Client: The target's only cysteine lies on a strand, in a site that also takes in helix and loops. The protein is a RusA family crossover junction endodeoxyribonuclease from Helicobacter sp., and the binder is a nanobody, numbered sequentially.

Target: MQKATLKQDIKPTKKPIALSVHWIKKDRRKRDIDNILKPILDALNGIAYYDDSQVTELFVKRQQGAQECLEITIKQL

Starting nanobody: QVKLEESGGGSVQAGGSLRLSCAASGHTDSYNYMGWFRQVPGKEREGVARILRSDGGTWYADSVRDRFTISQDNAKNTVYLQMNSLKLEDTAIYYCTLIRVDGGSVSLGDNVWGQGTQVTVSS

Structure prediction before any mutation:
């Protein structure tokens, strides 16, 4: 079994933040994209930024898939 | 398998205090944050407090800043939430979480959640 290499810890910054969100849906319900944004932004307070007003760029890609997945990439600008 | 067990919830009068505990068991090395969310039934969960396990850096929601304190005991794999000056609006189910952030990426579906502990504040 290969040992995993620990990645650097991310710490919050006061700089502007770009978020990229890749959402793979399992179900077929629509009209949900704005319903996921608030929970995502709240989940990253104290991780990517101190306040979600620091998010100045947001990219969201939604796809149908076999497993529910929500992957977020955080970039300081 | 990773498990979280919350304790310390209960009922308290406004202005009172409670201390929540969350013990993690299992292989937690890949999780770099622990924290607390809360949920009023019928509403979205909201973040309350988080701590970076490696250096103890903290974050608090504005609604609880200066009233709540998150702390950790890494030898016991446990985090605590000291809640002082409790208000009616603090009534909620409080959930402990383990969060993994890898190189600026977060997979929110991979977070570990406890079962929740009820906090009820009455006047």
């Amino acid at each position: 079994m290969q040992k995993a290499t620990l990645k650097q810890d991310i710490k919050p910054t006061k700089k502007p933040i770009a978020l990229s969100v890749h959402w793979i849906k399992k179900d077929r319900r629509k009209r949900d994209i704005d319903n996921i944004l608030k929970p995502i932004l709240d989940a990253l307070n104290g991780i990517a930024y101190y306040d979600d007003s620091q998010v100045t760029e947001l990219f969201v890609k939604r796809q149908q898939g076999a497993q529910e997945c929500l992957e977020i990439t955080i970039k300081q600008l | 398998q990773v498990k979280l067990e919350e304790s310390g919830g209960g009922s308290v009068q406004a202005g009172g205090s409670l201390r929540l505990s969350c013990a993690a068991s299992g292989h937690t090395d890949s999780y770099n944050y622990m924290g607390w969310f809360r949920q009023v039934p019928g509403k979205e969960r909201e973040g309350v407090a988080r701590i970076l396990r490696s250096d103890g850096g903290t974050w608090y929601a504005d609604s609880v800043r200066d009233r709540f304190t998150i702390s950790q005991d890494n030898a016991k794999n446990t985090v605590y939430l000291q809640m002082n000056s409790l208000k009616l609006e603090d009534t909620a189910i409080y959930y402990c979480t383990l969060i993994r952030v890898d190189g600026g990426s977060v997979s929110l579906g991979d977070n570990v959640w406890g079962q929740g502990t009820q906090v009820t504040v009455s006047s």

Consultant: Every structure and binding outcome here is computed rather than measured.

Client: The starting binder has no reliable pose, so its contacts are unknown. Do Tyr33→Met in CDR1, Trp59→Tyr in CDR2, and Gly104→Arg and Ser105→Ala in CDR3 leave its affinity intact?

Consultant: No, predicted affinity drops. The pose stays uncertain, so contacts cannot explain why.

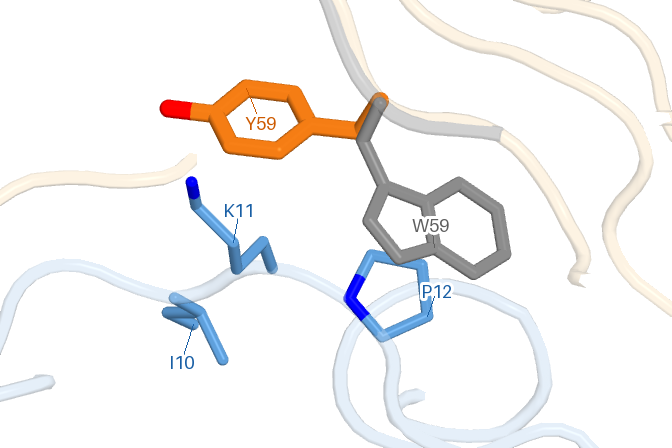
Trp59→Tyr near target Ile10, Lys11 and Pro12, with the old binder laid onto the new pose, the old side chain gray, the new orange and target residues blue. In every panel, a dashed line is a polar contact in that particular model; the text goes by what most predictions agree on, which may be fewer bonds.

Client: Predict the outcome of Leu108→Lys, in CDR3, on complex formation.

Consultant: It is predicted to be disfavoured, again without a trustworthy pose. The start remains the running best.

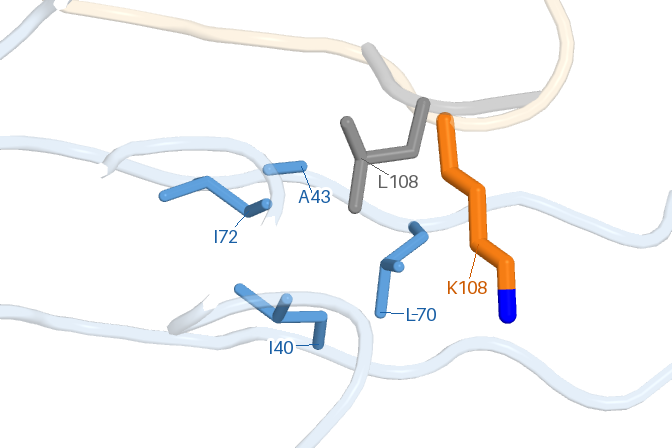
Leu108→Lys near target Ile40, Ala43, Leu70 and Ile72.

Client: True or false: the Gly104→Asn variant binds less tightly than the running best.

Consultant: False; it is predicted to bind more tightly, and is kept. A credible pose appears, with Asn104 pairing backbones with target Ile74 and making another hydrogen bond to that backbone. Its amide may help fasten CDR3 along the strand.

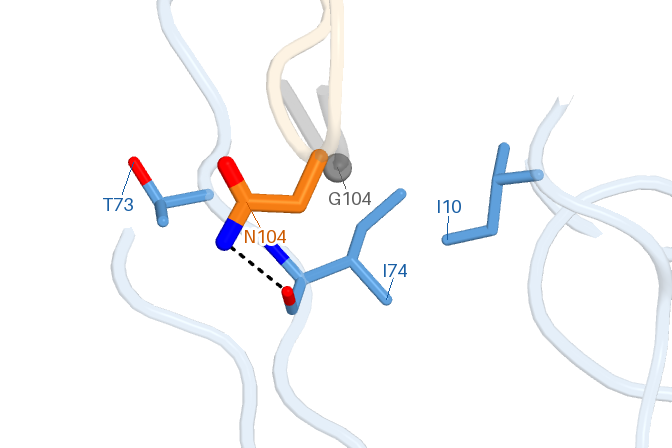
Gly104→Asn near target Ile10, Thr73 and Ile74.

Client: Consider Arg50→Ala in CDR2. The arginine hydrogen-bonds to the target backbone at Asp42, Ala43 and Asn45, and rests against Ala43 and Ile47. Does the swap raise, lower or preserve binding?

Consultant: It lowers predicted binding sharply, leaving no dependable pose. Arginine probably anchors the binder on carbonyls at the helix's end, beyond alanine's reach.

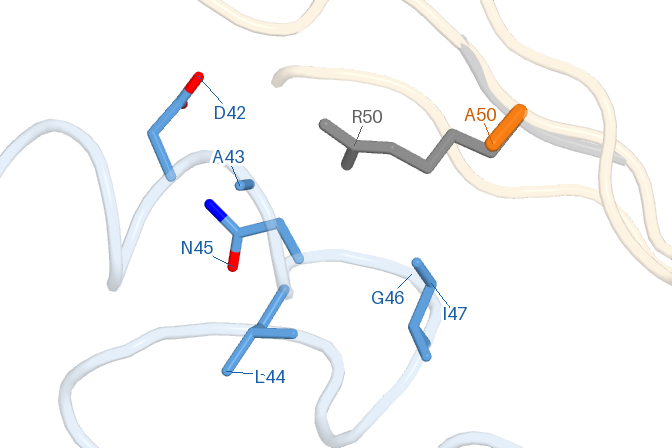
Arg50→Ala laid onto the earlier pose, near target Asp42, Ala43 and Asn45.

Client: Binder Tyr33 bonds to target Ile10's backbone and touches Ile47. In CDR3, Asp102 salt-bridges target Lys7, and Leu108 nestles among target Ile40, Ala43, Leu70 and Ile72. What's the effect of Tyr33→Phe, Asp102→Glu and Leu108→Glu?

Consultant: Negative, in the prediction. Phe33 packs without the hydrogen bond, Glu102 loses the bridge, and Glu108 retains only target Leu70. Charge in a hydrophobic patch is a plausible cost, though not isolated.

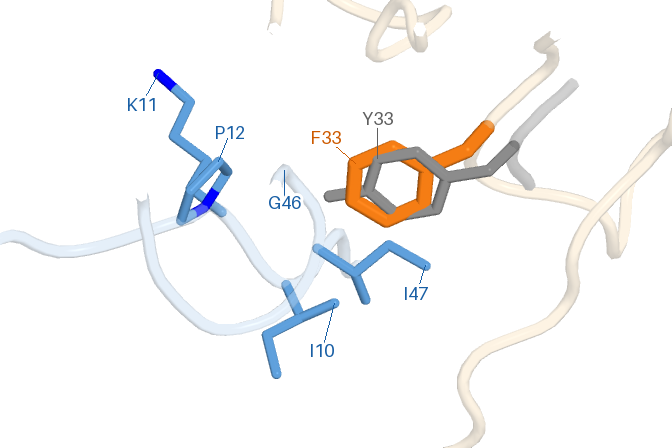
Tyr33→Phe near target Ile10, Pro12 and Ile47.

Client: In CDR2, Leu52 touches target Asp9 and Lys11, while Trp59 lies against target Asn45, Gly46 and Tyr50. Up, down or flat: how do Tyr33→Leu, Leu52→Tyr, Trp59→Gln and Asp102→Tyr affect binding?

Consultant: Far down, as modelled, and the pose becomes uncertain. Losing two aromatic contacts may contribute.

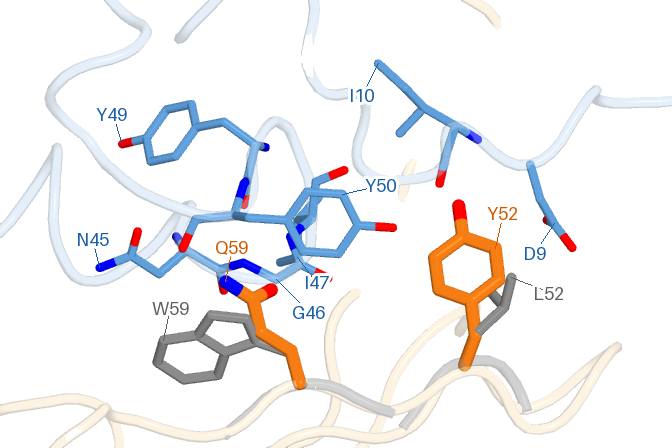
Trp59→Gln and Leu52→Tyr laid onto the earlier pose, near target Asp9, Asn45 and Tyr50.

Client: Ser107 in CDR3 only grazes target Cys69, Leu70 and Glu71. Does Ser107→Arg leave affinity intact?

Consultant: No, predicted affinity actually increases, and the swap is carried forward. Arg107 leans on target Cys69 and salt-bridges Glu71, so reach and complementary charge probably explain the gain.

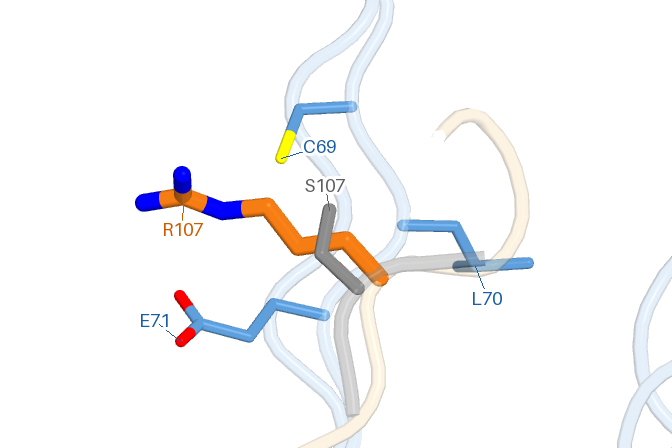
Ser107→Arg near target Cys69, Leu70 and Glu71.

Client: Binder Asp102 now lacks a steady partner, while Tyr33 keeps its contacts. Predict the outcome of Tyr33→Phe, Asp102→Glu and Arg107→Ser.

Consultant: Complex formation is predicted to be disfavoured. Phe33 loses the hydrogen bond, Glu102 finds no partner, and Ser107 gives up the salt bridge. Undoing the previous gain is the likeliest cause.

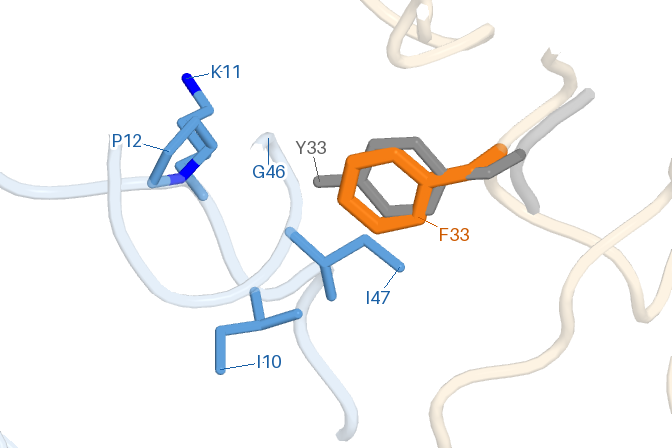
Tyr33→Phe near target Ile10, Gly46 and Ile47.

Client: Ile99 in CDR3 touches target Ile47, as binder Arg50 does. True or false: with Arg50→Lys, Ile99→Trp and Arg107→Met, binding is less tight than for the running best.

Consultant: True, it is predicted to be much weaker, with no reliable pose. Lysine may miss arginine's multiple hydrogen bonds, tryptophan may crowd, and methionine cannot form a salt bridge.

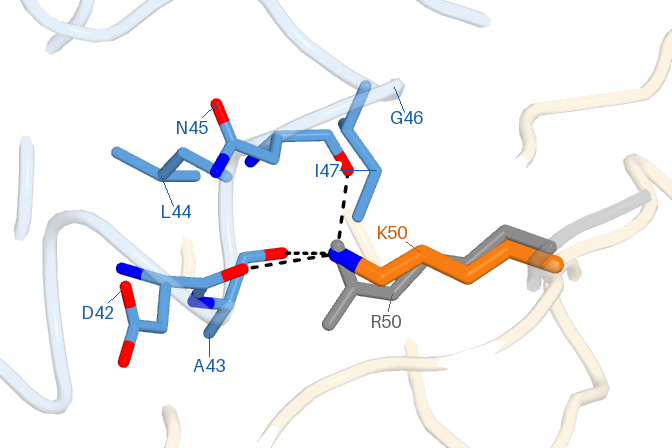
Arg50→Lys near target Asp42, Asn45 and Ile47.

Client: Consider Leu52→Arg, Ser54→Arg and Gly57→Glu in CDR2, plus Ser105→Lys. Leu52 touches target Asp9 and Lys11, Ser54 hydrogen-bonds to that aspartate, Gly57 has no steady partner, and Ser105 skims the target strand. Is binding raised, lowered or preserved?

Consultant: Raised, by prediction, and all four join the running best. Both arginines salt-bridge target Asp9, Glu57 bridges target Lys11 and bonds to Tyr50, and Lys105 bonds to target Thr73. Charge matching probably helps, despite Arg52 lying near the target's positive Lys11, but no single swap can take the credit.

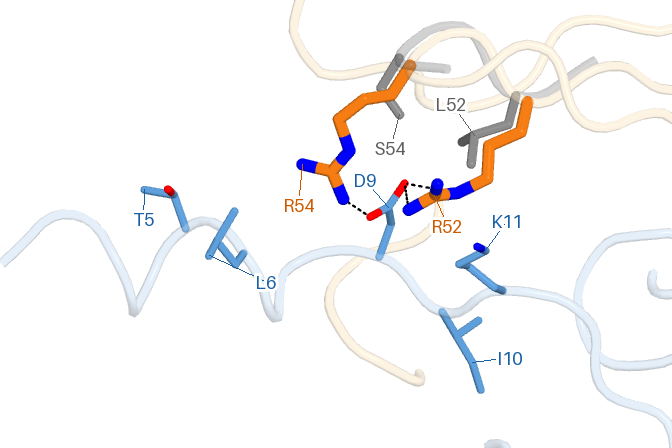
Leu52→Arg and Ser54→Arg near target Asp9 and Lys11.

Client: Binder Glu57 holds those partners, Ile99 meets target Ile47, and Leu108 fills its hydrophobic patch. What's the effect of Glu57→Asp, Ile99→His and Leu108→Tyr?

Consultant: Negative, and strongly so in the model. Asp57 scarcely reaches target Lys11, His99 still meets target Ile47, and Tyr108 keeps only target Leu70. A shorter acid and an ill-fitting ring could both matter.

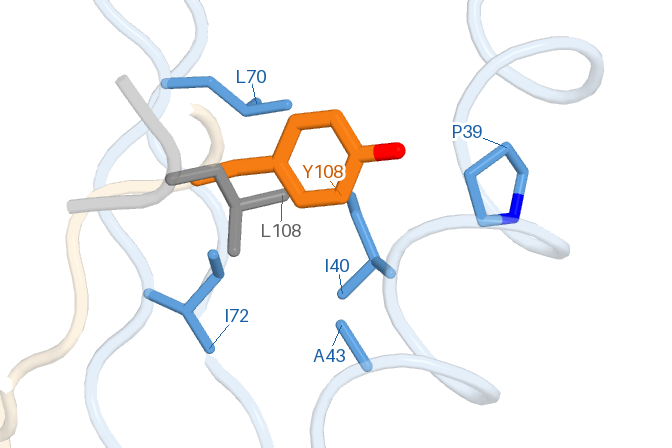
Leu108→Tyr near target Ile40, Ala43, Leu70 and Ile72.

Client: Binder Asp102 now brushes target Gln8, and Asn104 still bonds to target Ile74. Up, down or flat for Glu57→Tyr, Ile99→Val, Asp102→Ser and Asn104→Leu?

Consultant: Down, by a large predicted margin. Tyr57 bonds to target Tyr50 but loses the salt bridge, Val99 keeps its contact, and Ser102 has none. Leu104 packs against target Ile10 and Ile74, keeping the backbone pairing but not the extra bond. The lost polar contacts may outweigh the new packing.

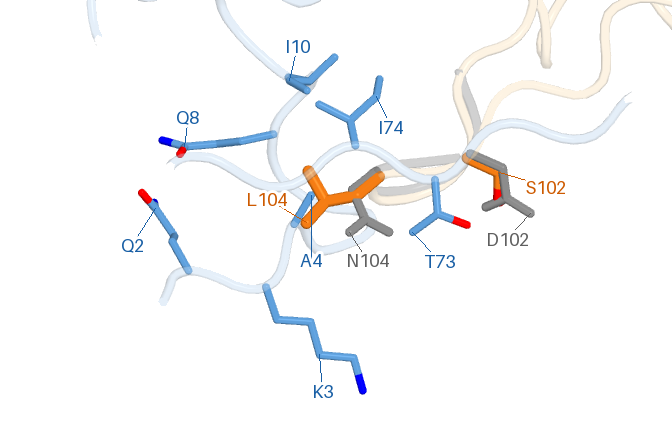
Asn104→Leu and Asp102→Ser near target Gln8, Ile10 and Ile74.

Client: Do Tyr33→Trp, Lys105→Ser and Leu108→Ile leave affinity intact? The old residues meet target Ile10 and Ile47, Thr73, and the hydrophobic patch, respectively.

Consultant: No, expected affinity drops steeply. Trp33 only grazes target Asp9, Ser105 loses the hydrogen bond, and Ile108 keeps just its backbone pairing with target Leu70. Shape seems to matter as well as hydrophobicity.

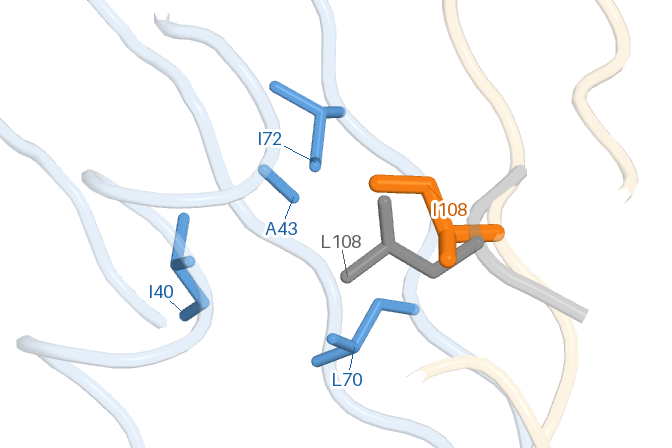
Leu108→Ile near target Ile40, Ala43, Leu70 and Ile72.

Client: Asn32 in CDR1 rests on target Asp9, Arg52 and Glu57 hold their salt bridges, and Val101 in CDR3 skims the target loops. Predict the outcome of Asn32→His, Arg52→Trp, Glu57→Val and Val101→Leu.

Consultant: Complex formation is predicted to be disfavoured. Trp52 lies on target Asp9 and Lys11, and Leu101 on target Ile10 and Ile47, but His32 loosens and Val57 disengages. Packing apparently fails to replace two salt bridges.

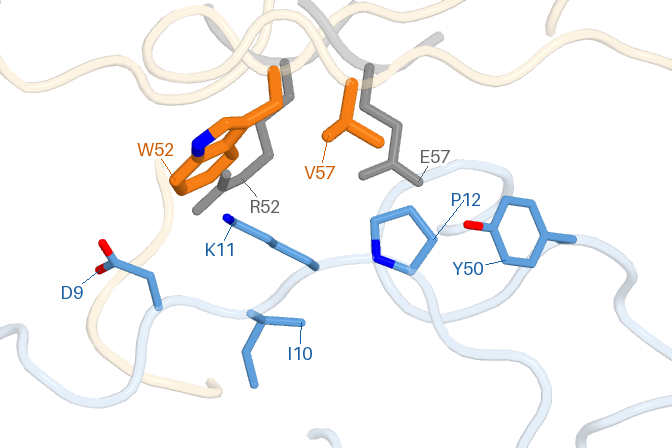
Arg52→Trp and Glu57→Val near target Asp9, Lys11 and Tyr50.

Client: In CDR3, Asp102 brushes target Gln8, Gly103 pairs backbones with target Gln8 and Ile10, and Lys105 holds target Thr73. True or false: Asp102→Thr, Gly103→His and Lys105→Gly weaken binding.

Consultant: True, predicted binding is far weaker, and no convincing pose remains. Removing one glycine and adding another may disturb the loop's shape.

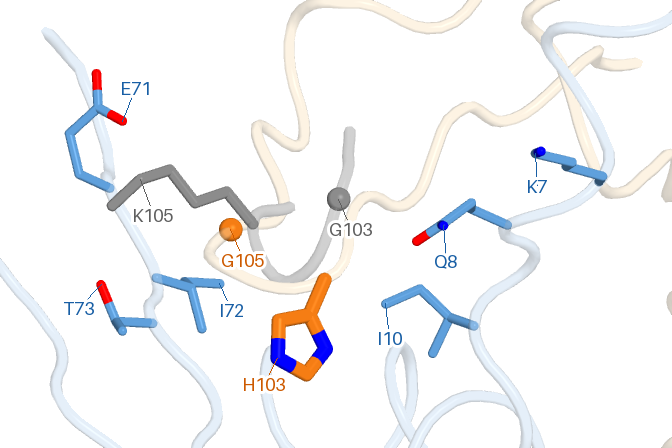
Gly103→His and Lys105→Gly near target Gln8, Ile10 and Thr73.

Client: Consider Tyr33→Phe, Asp102→Ser and Val106→Tyr. Tyr33 and Asp102 sit as before, while Val106 in CDR3 touches target Leu44 and pairs backbones with Ile72. Does this step raise, lower or preserve binding?

Consultant: It raises predicted binding, and all three are kept. Tyr106 retains the pairing and spans target Ala43, Leu44 and Ile72. Phe33 meets target Ile10 and Ile47, and Ser102 has no steady partner. Fuller packing between helix and strand may explain the gain, though the tyrosine is never tested alone.

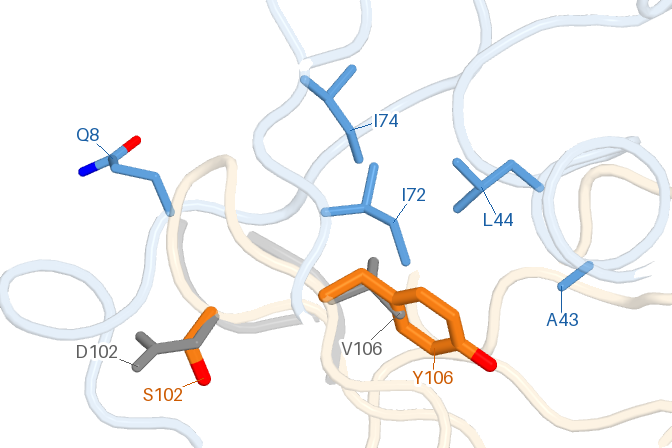
Val106→Tyr and Asp102→Ser near target Gln8, Ala43, Leu44 and Ile72.

Client: Which design is best overall?

Consultant: That one, predicted to bind far better than the start: QVKLEESGGGSVQAGGSLRLSCAASGHTDSYNFMGWFRQVPGKEREGVARIRRRDGETWYADSVRDRFTISQDNAKNTVYLQMNSLKLEDTAIYYCTLIRVSGNKYRLGDNVWGQGTQVTVSS

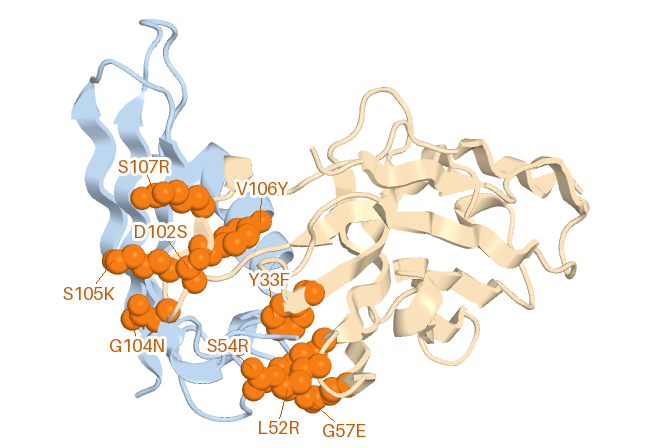
The final complex, with the target pale blue, the binder pale orange and side chains that differ from the start as orange spheres.

Client: What does this target want from a binder?

Consultant: The predictions favour a CDR3 that pairs with the target strand through Asn104, Tyr106 and Leu108, while Lys105 and Arg107 reach target Thr73 and Glu71. They favour binder Arg50 at the end of the target helix, Phe33 and Ile99 against target Ile47, and Trp59 beside target Tyr50. Arginines at binder positions 52 and 54 and glutamate at 57 suit the loop carrying target Asp9 and Lys11, although the individual salt bridges shift.

Single swaps support Arg50, Asn104, Arg107 and Leu108; the rest is inferred from grouped swaps and contacts. On these predictions, avoid shortening binder Arg50, putting charge or a different shape at 108, adding bulk at Gly103, or trading CDR2's charges for hydrophobic side chains.